Engineer: The target is a lipocalin-like domain-containing protein: MRNKILSLLIAAFATFSVSAQSPVDGVWNFSMSSPMGAVSAIVTMKTDAGVLTGEFDLGGGRTWIIENGTVDGNTIGFDINRDGSSMTYVMSAEVSGDSIDGVAAAMGTTADWSMERGN

The starting nanobody is: DVQLVESGGGLVQPGGSLRLSCAASGFTFSDYPMGWFRQAPGKEREFIGAISWDGSDTYYEVSEKGRFTISRDNSKNTLYLQMNSLRPEDTAVYYCAAFYTRGGRWEKTYWGQGTLVTVSS

Structure prediction before any mutation:
């Protein structure tokens, strides 16, 4: 009886890492010191299939809309336009639990910002 | 020592024009973005606009509605603000600012002493 070669079908499992539900959904308190002055806002963020949407509420009827938002794990990116001006902040950040630490880029320079989760 | 010295302020009638200059010294002017701010009596200092280190990009607050133009001449270490169609509400002390960066990160702002612009008939 001749031994047949046992064909091991090793199925290559493509591990699709389904990201956990977005860590950024909800309400956040934003602060940034920048060349143009200090910014405080209440930020509401929502994620759907890796697309981040939301808005910054600066009070007094001023609102900045999140555009081009993305979430990949704990890394987020988005754009915000300053009051309909020609200035757009390119934002990138890392989420760590109830805190976000980010960088805003404009005018060839960067400034740090943070968010803390609200209620 | 970083120095920013504004000039060109004064009294001007409504509808008039004025050009402000800011002479810079004590740093490599062409390395940094620059900006203009103003402070009206009883108000907080407000941002007017900014210009990139090489002058290729400019940024303006919407409130000036295209009446103001920022430019720079890096060969003369000078920043400019051209103001047109002036209104009484433009009366303020105007400040030149240099946005000091390290490794591309904004660290602090250097300020001039200011120049007074009065728009009154």
């Amino acid at each position: 009886m001749r031994n047949k070669i046992l064909s091991l079908l090793i199925a290559a499992f493509a591990t699709f890492s389904v990201s956990a539900q977005s860590p950024v959904d909800g309400v956040w308190n934003f602060s940034m010191s920048s060349p143009m002055g200090a910014v405080s806002a209440i930020v509401t963020m929502k994620t759907d299939a890796g697309v981040l949407t939301g808005e910054f509420d600066l009070g007094g009827g001023r609102t900045w809309i999140i555009e081009n938002g993305t979430v990949d794990g704990n890394t987020i990116g988005f754009d915000i336009n300053r009051d309909g001006s020609s200035m757009t902040y390119v934002m990138s950040a890392e989420v760590s639990g109830d805190s976000i630490d980010g960088v805003a880029a404009a005018m060839g320079t960067t400034a740090d910002w943070s968010m803390e989760r609200g209620n | 020592d970083v120095q920013l010295v504004e000039s060109g302020g004064g009294l001007v009638q409504p509808g008039g024009s004025l050009r402000l200059s800011c002479a810079a010294s004590g740093f490599t002017f062409s390395d940094y973005p620059m900006g203009w701010f103003r402070q009206a009596p009883g108000k907080e200092r407000e941002f007017i606009g900014a210009i990139s280190w090489d002058g290729s990009d400019t940024y303006y607050e919407v409130s000036e509605k295209g009446r103001f133009t920022i430019s720079r001449d890096n060969s003369k270490n000078t920043l400019y603000l051209q103001m047109n169609s002036l209104r009484p509400e433009d009366t303020a002390v105007y400040y030149c600012a240099a946005f000091y960066t390290r490794g591309g990160r904004w660290e602090k702002t250097y300020w001039g002493q200011g120049t007074l612009v009065t728009v009154s008939s």

Analyst: All structures and binding outcomes here are computed predictions, and none has been checked by experiment.

Engineer: Numbering sequentially along each chain, what does W106H do in the binder's CDR3?

Analyst: It is predicted to bind far worse than the starting design, our template. W106 lies against target S33, S34 and P35, and its backbone hydrogen-bonds to target T109 and T110. With histidine, no reliable binding pose emerges. The smaller, more polar ring may cover that patch poorly.

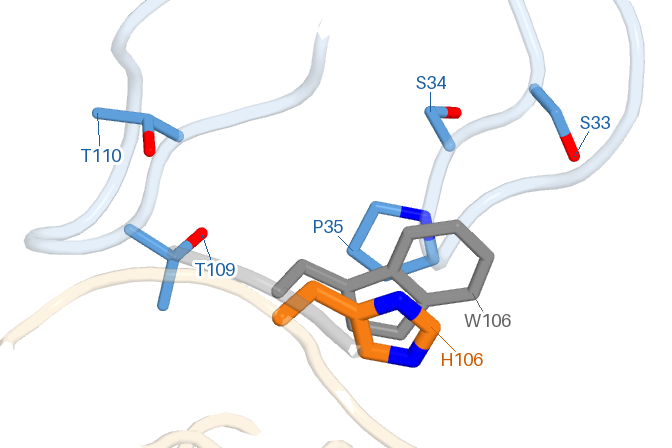
W106H, with the old side chain in gray, the new one in orange, and target S33, S34, P35, T109 and T110 in blue. Only one of the repeated predictions is pictured each time, with dashes for its possible hydrogen bonds; some don't hold up in repeat predictions, and the text doesn't count them.

Engineer: What about W106M at the same position?

Analyst: That is also predicted to be strongly deleterious, with no dependable pose. Methionine is hydrophobic but flexible, which suggests that the surface around target P35 needs a flat ring as well as nonpolar character.

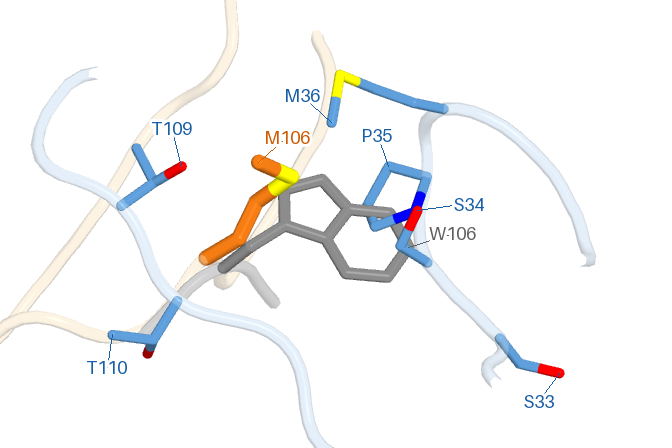
W106M beside target S33, S34, P35 and M36.

Engineer: And R105P, one residue earlier?

Analyst: This mutant is predicted to bind much worse. R105 forms a salt bridge with target D112, while the proline version cannot be placed with confidence. Proline removes the charge and restricts the backbone, possibly disturbing the hydrogen bonds from neighboring binder G104 and W106 to target T110.

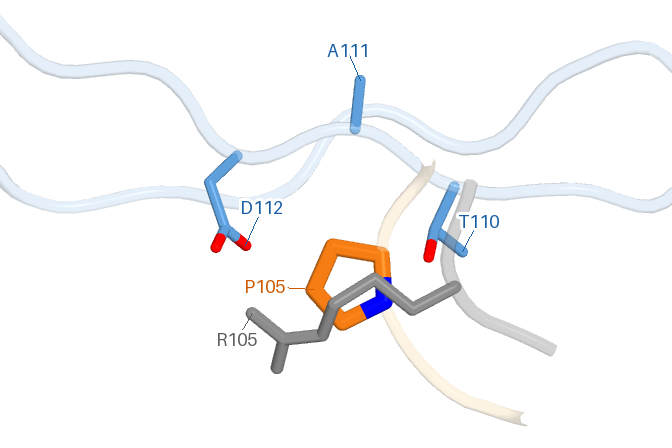
R105P beside target T110, A111 and D112.

Engineer: How does R105H fare?

Analyst: It is predicted to bind better and becomes the template. The salt bridge gives way to hydrogen bonds with target T110, including its backbone, and D112, plus packing against both and A111. A compact polar ring seems to fit this strand more closely than arginine. The gain comes despite lost contacts from binder Y60, V62 and F99, while binder Y59 picks up target S85.

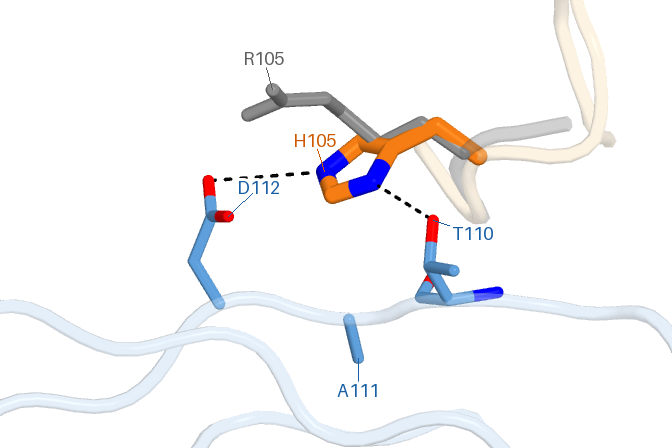
R105H with target T110, A111 and D112.

Engineer: What happens with I51F in CDR2 and T101L in CDR3 together?

Analyst: The pair is predicted to be deleterious, so the template stays. I51 only grazes target M107, and phenylalanine there makes no consistent contact. Binder position 101 rests against target T109 as either threonine or leucine. These contacts do not explain the loss, and neither mutation can be singled out.

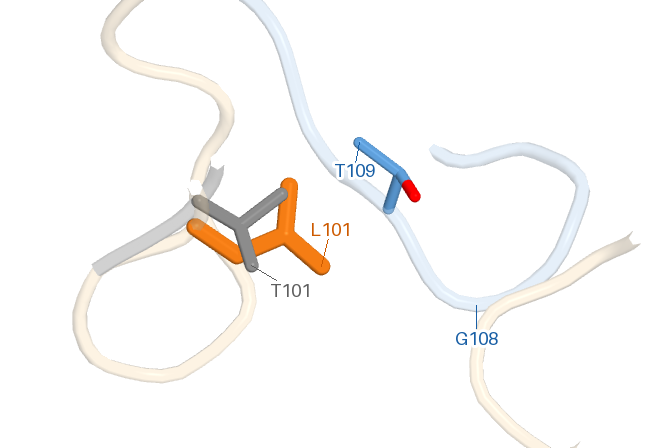
T101L near target G108 and T109.

Engineer: And A50I in CDR2 combined with F99A in CDR3?

Analyst: Predicted binding improves, and both mutations enter the template. A50 touches target M107, whereas isoleucine reaches M36 as well. Alanine at binder position 99 keeps the contact with target P35, though binder Y59 loses target S85. A larger aliphatic side chain plausibly suits the two methionines, but the benefit can only be assigned to the pair.

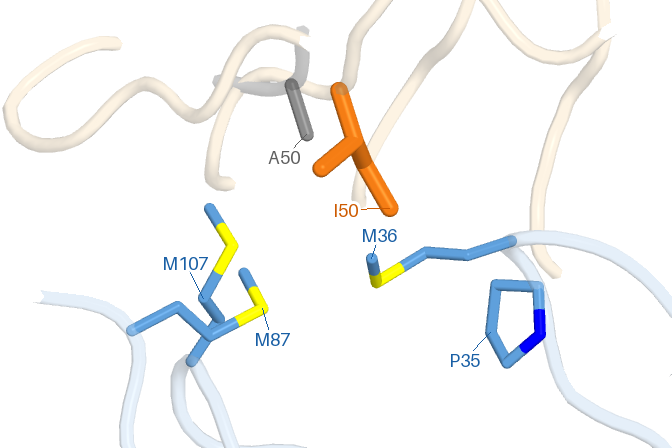
A50I among target P35, M36, M87 and M107.

Engineer: What does D57E do in CDR2?

Analyst: It is predicted to be neutral and is not carried forward. Aspartate sits against target M107, while glutamate only brushes it. The charge is unchanged, and this contact may contribute little.

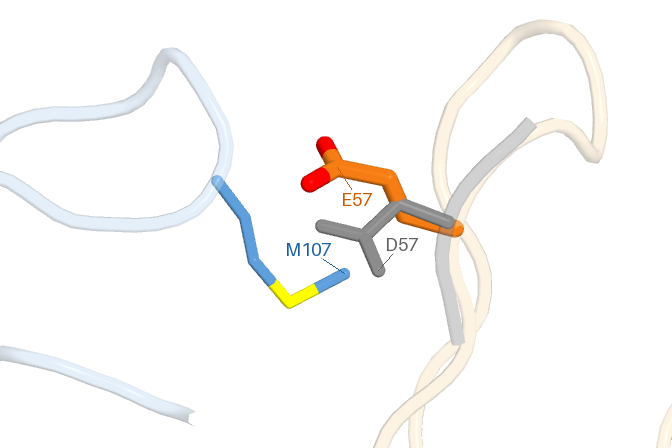
D57E next to target M107.

Engineer: Staying in CDR2, what about Y59T?

Analyst: The mutant is predicted to bind far worse. In the current template, Y59 contacts target M36, R82 and M87 and hydrogen-bonds to R82. Threonine retains only M87. It is probably too short to span the methionines and reach the polar partner as tyrosine does.

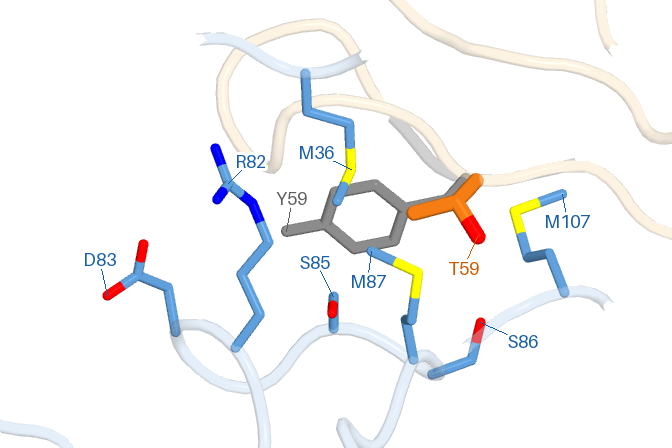
Y59T with target M36, R82, S85, M87 and M107.

Engineer: How do I51V and Y59V do together?

Analyst: They are predicted to bind worse than the template. Binder position 51 stays at the fringe of target M107. Valine at 59 keeps target M87 but loses M36 and R82, including the hydrogen bond. That loss looks the likelier cause, although this mutant does not separate the two mutations.

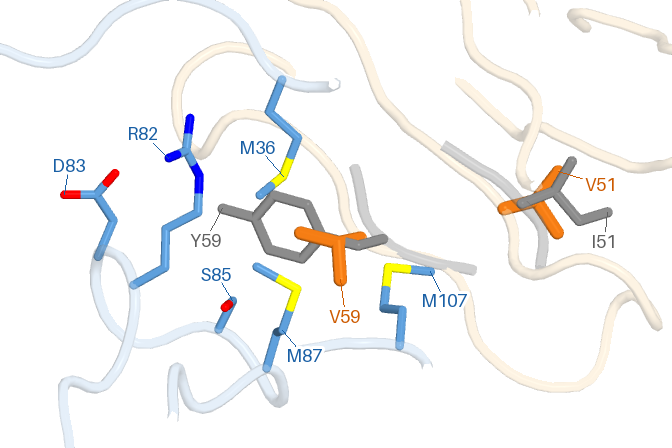
Y59V and I51V with target M36, R82, M87 and M107.

Engineer: What is the effect of T109F in the binder's CDR3?

Analyst: It is predicted to be strongly deleterious. Binder T109 makes only glancing contact with target P35, yet phenylalanine leaves the complex without a reliable pose. So slight a contact does not account for that, and an effect on the loop's shape is one possibility.

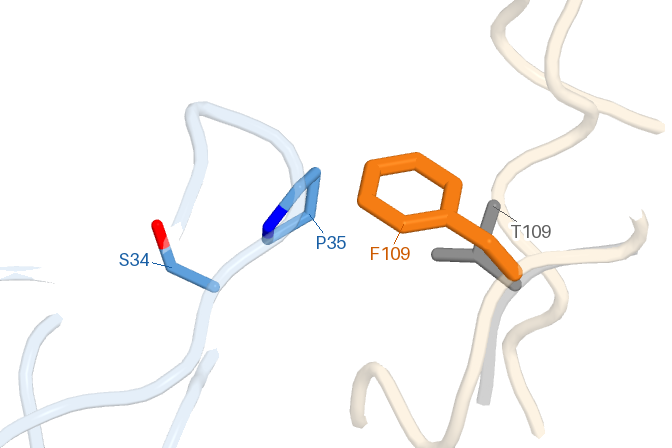
Binder mutation T109F near target S34 and P35.

Engineer: Back in CDR2, how does Y59D compare?

Analyst: It is predicted to bind about as well, and the template keeps tyrosine. Aspartate loses target M36 but retains M87, forms a salt bridge with R82, hydrogen-bonds to S85 and Y89, and lies against Y89. Binder S52, D57 and Y60 also gain contacts, with target M107, M87 and R82 respectively. These new interactions appear to compensate for the missing ring.

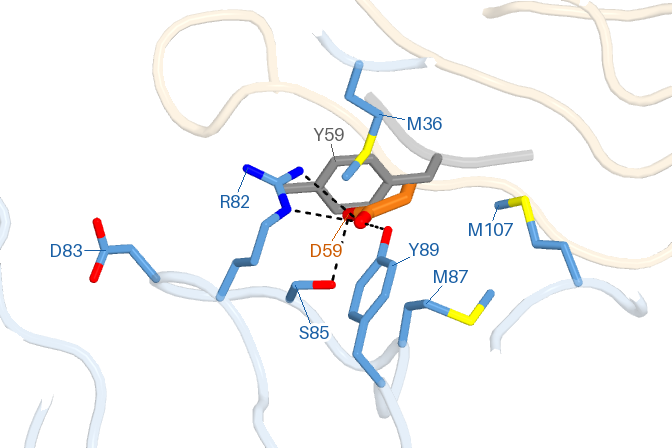
Y59D with target M36, R82, S85, M87 and Y89.

Engineer: What about H105S in CDR3?

Analyst: Much worse binding is predicted. Histidine hydrogen-bonds to target T110 and D112 and fits against T110 and A111. Serine merely skims target T109, T110 and D112. Polarity alone seems insufficient without the reach and surface of the ring.

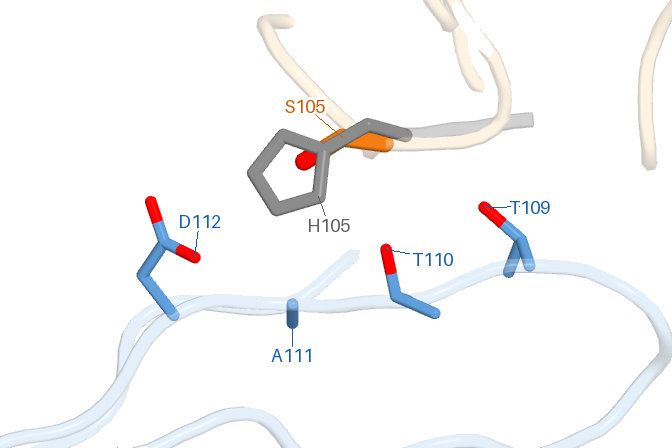
H105S beside target T109, T110, A111 and D112.

Engineer: And W106F next to it?

Analyst: This mutation is predicted to be beneficial and joins the template. Phenylalanine preserves the packing against target S33, S34 and P35 and the backbone hydrogen bond with T110, and adds A111. Elsewhere, binder F37 gains target G37 and binder I50 gains target P35, while binder Y59 regains target S85 but loses its hydrogen bond to R82. Given the histidine and methionine results, the site seems to prefer a hydrophobic aromatic ring, with phenylalanine perhaps seating more snugly than tryptophan.

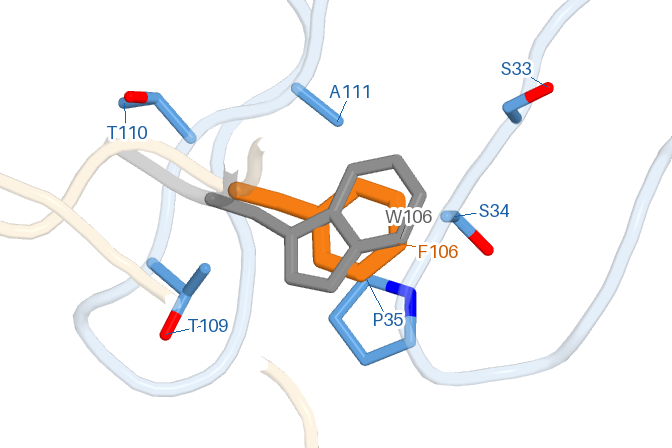
W106F with target S33, S34, P35, T110 and A111.

Engineer: On that template, what does Y59R do?

Analyst: It is predicted to bind worse. Tyrosine now contacts target M36, R82, S85, M87 and M107, with a hydrogen bond to S85. Arginine keeps M87 and M107 and hydrogen-bonds to target S86, but gives up the rest. Its positive charge may also be unwelcome near target R82.

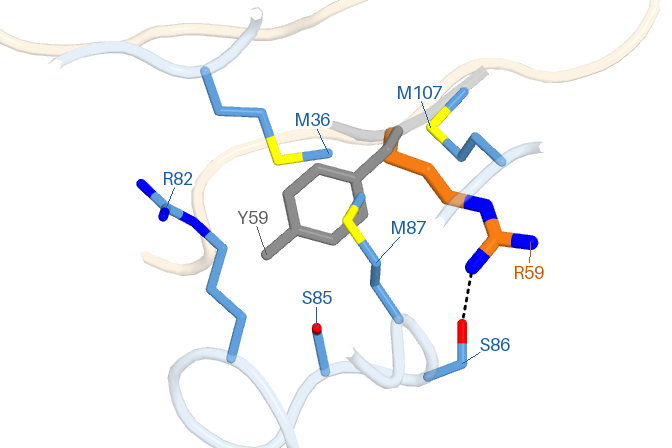
Y59R with target M36, R82, S85, S86, M87 and M107.

Engineer: What if I50A and H105R restore two starting residues?

Analyst: The combination is predicted to be strongly deleterious. Alanine keeps target M107 but loses P35 and M36, and arginine trades histidine's hydrogen bonds and packing for the salt bridge with target D112. Binder F37 and D57 also lose contacts, though binder Y59 recovers its hydrogen bond to target R82. The earlier R105H result suggests that position 105 contributes, but the share due to position 50 is unresolved.

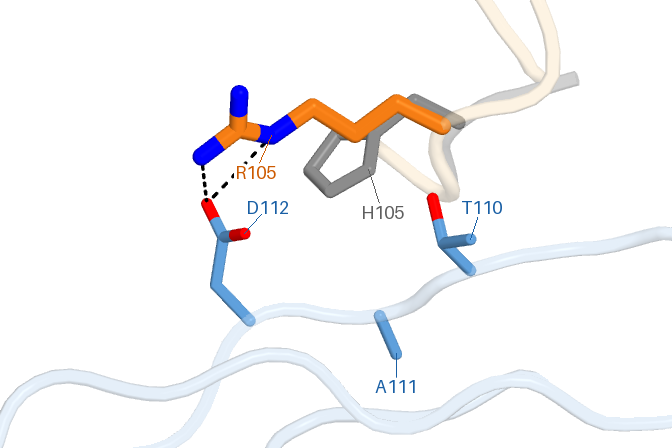
H105R beside target T110, A111 and D112.

Engineer: How does T58M in CDR2 fare?

Analyst: Predicted binding is essentially unchanged, so threonine stays. Either side chain makes only marginal contact with target M107, and the added hydrophobic length apparently finds little to engage.

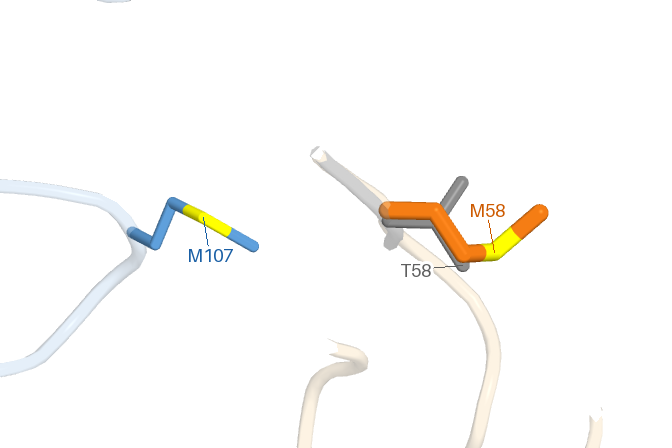
T58M near target M107.

Engineer: What about Y59I together with H105T?

Analyst: This mutant is predicted to bind far worse. Isoleucine holds target M87 and M107 but loses M36, R82 and S85. Threonine keeps a hydrogen bond to target T110, without histidine's packing or its bond to D112. Binder F37 also loses target G37. Both sites are thinned at once, so neither mutation alone can be blamed.

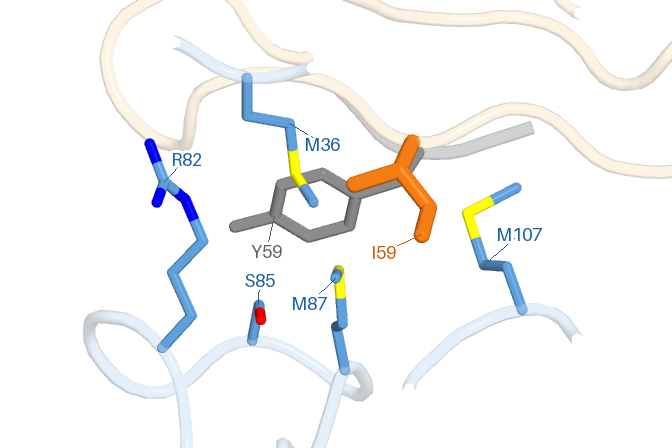
Y59I with target M36, R82, S85, M87 and M107.

Engineer: And T109G in the binder's CDR3?

Analyst: A strongly deleterious effect is predicted. Binder T109 hardly reaches target S34, yet the glycine mutant has no trustworthy pose. Direct contact does not explain this. Since both phenylalanine and glycine do badly here, threonine may help hold CDR3 in shape.

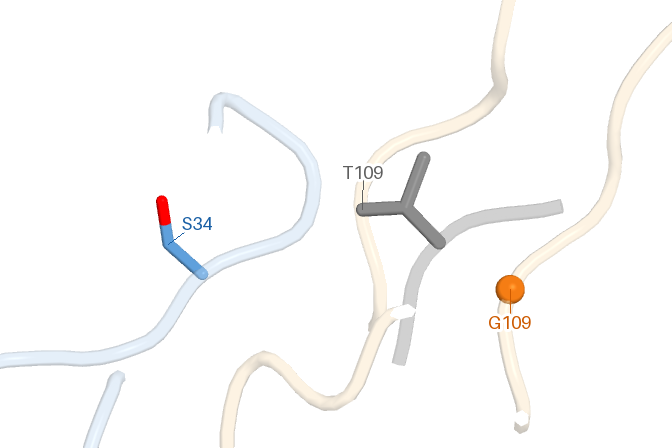
Binder mutation T109G near target S34.

Engineer: Which design comes out best overall?

Analyst: The template carrying A50I, F99A, R105H and W106F is predicted to bind far better than the start, with a confidently modelled interface. Its sequence is: DVQLVESGGGLVQPGGSLRLSCAASGFTFSDYPMGWFRQAPGKEREFIGIISWDGSDTYYEVSEKGRFTISRDNSKNTLYLQMNSLRPEDTAVYYCAAAYTRGGHFEKTYWGQGTLVTVSS

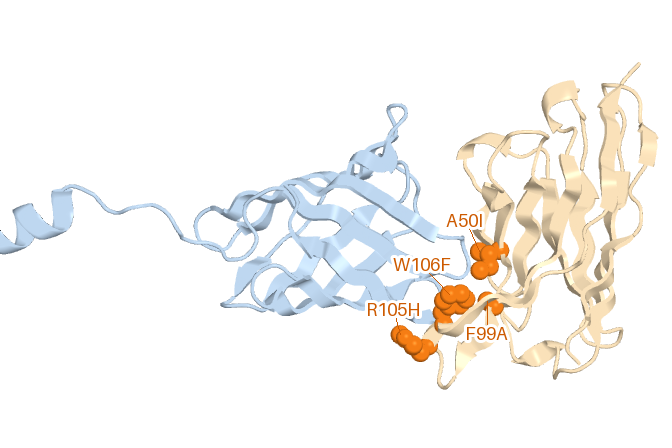
The whole final complex, with the target in pale blue, the binder in pale orange and the side chains that differ from the start as orange spheres.

Engineer: What does this target want from a binder?

Analyst: The predictions favor a CDR3 that lies along the target strand from T110 to D112, with binder G104 and F106 making backbone hydrogen bonds to T110. At binder position 105 they favor histidine, which both packs and hydrogen-bonds, over arginine and its salt bridge. At 106 they favor a hydrophobic aromatic ring against target S33 to P35, with phenylalanine ahead of tryptophan.

They also favor nonpolar cover for target P35, M36, M87 and M107, supplied by binder F37, F47, I50, Y59 and A99, with I50 and A99 supported as a pair. Binder position 59 does best when it engages both a methionine and the polar edge around target R82 and S85, as tyrosine and aspartate do in different ways. Framework E61 adds modelled salt bridges to target R62 and R82, though it sits near the like-charged D83 and no mutant tests it.

The predictions argue against proline or small polar residues at binder position 105, histidine or methionine at 106, and arginine or beta-branched residues at 59, although valine and isoleucine at 59 and threonine at 105 appear only in double mutants. D57E and T58M offer no predicted gain. Binder T109 is best kept despite its faint contact, since both a bulky ring and glycine there are predicted to bind far worse.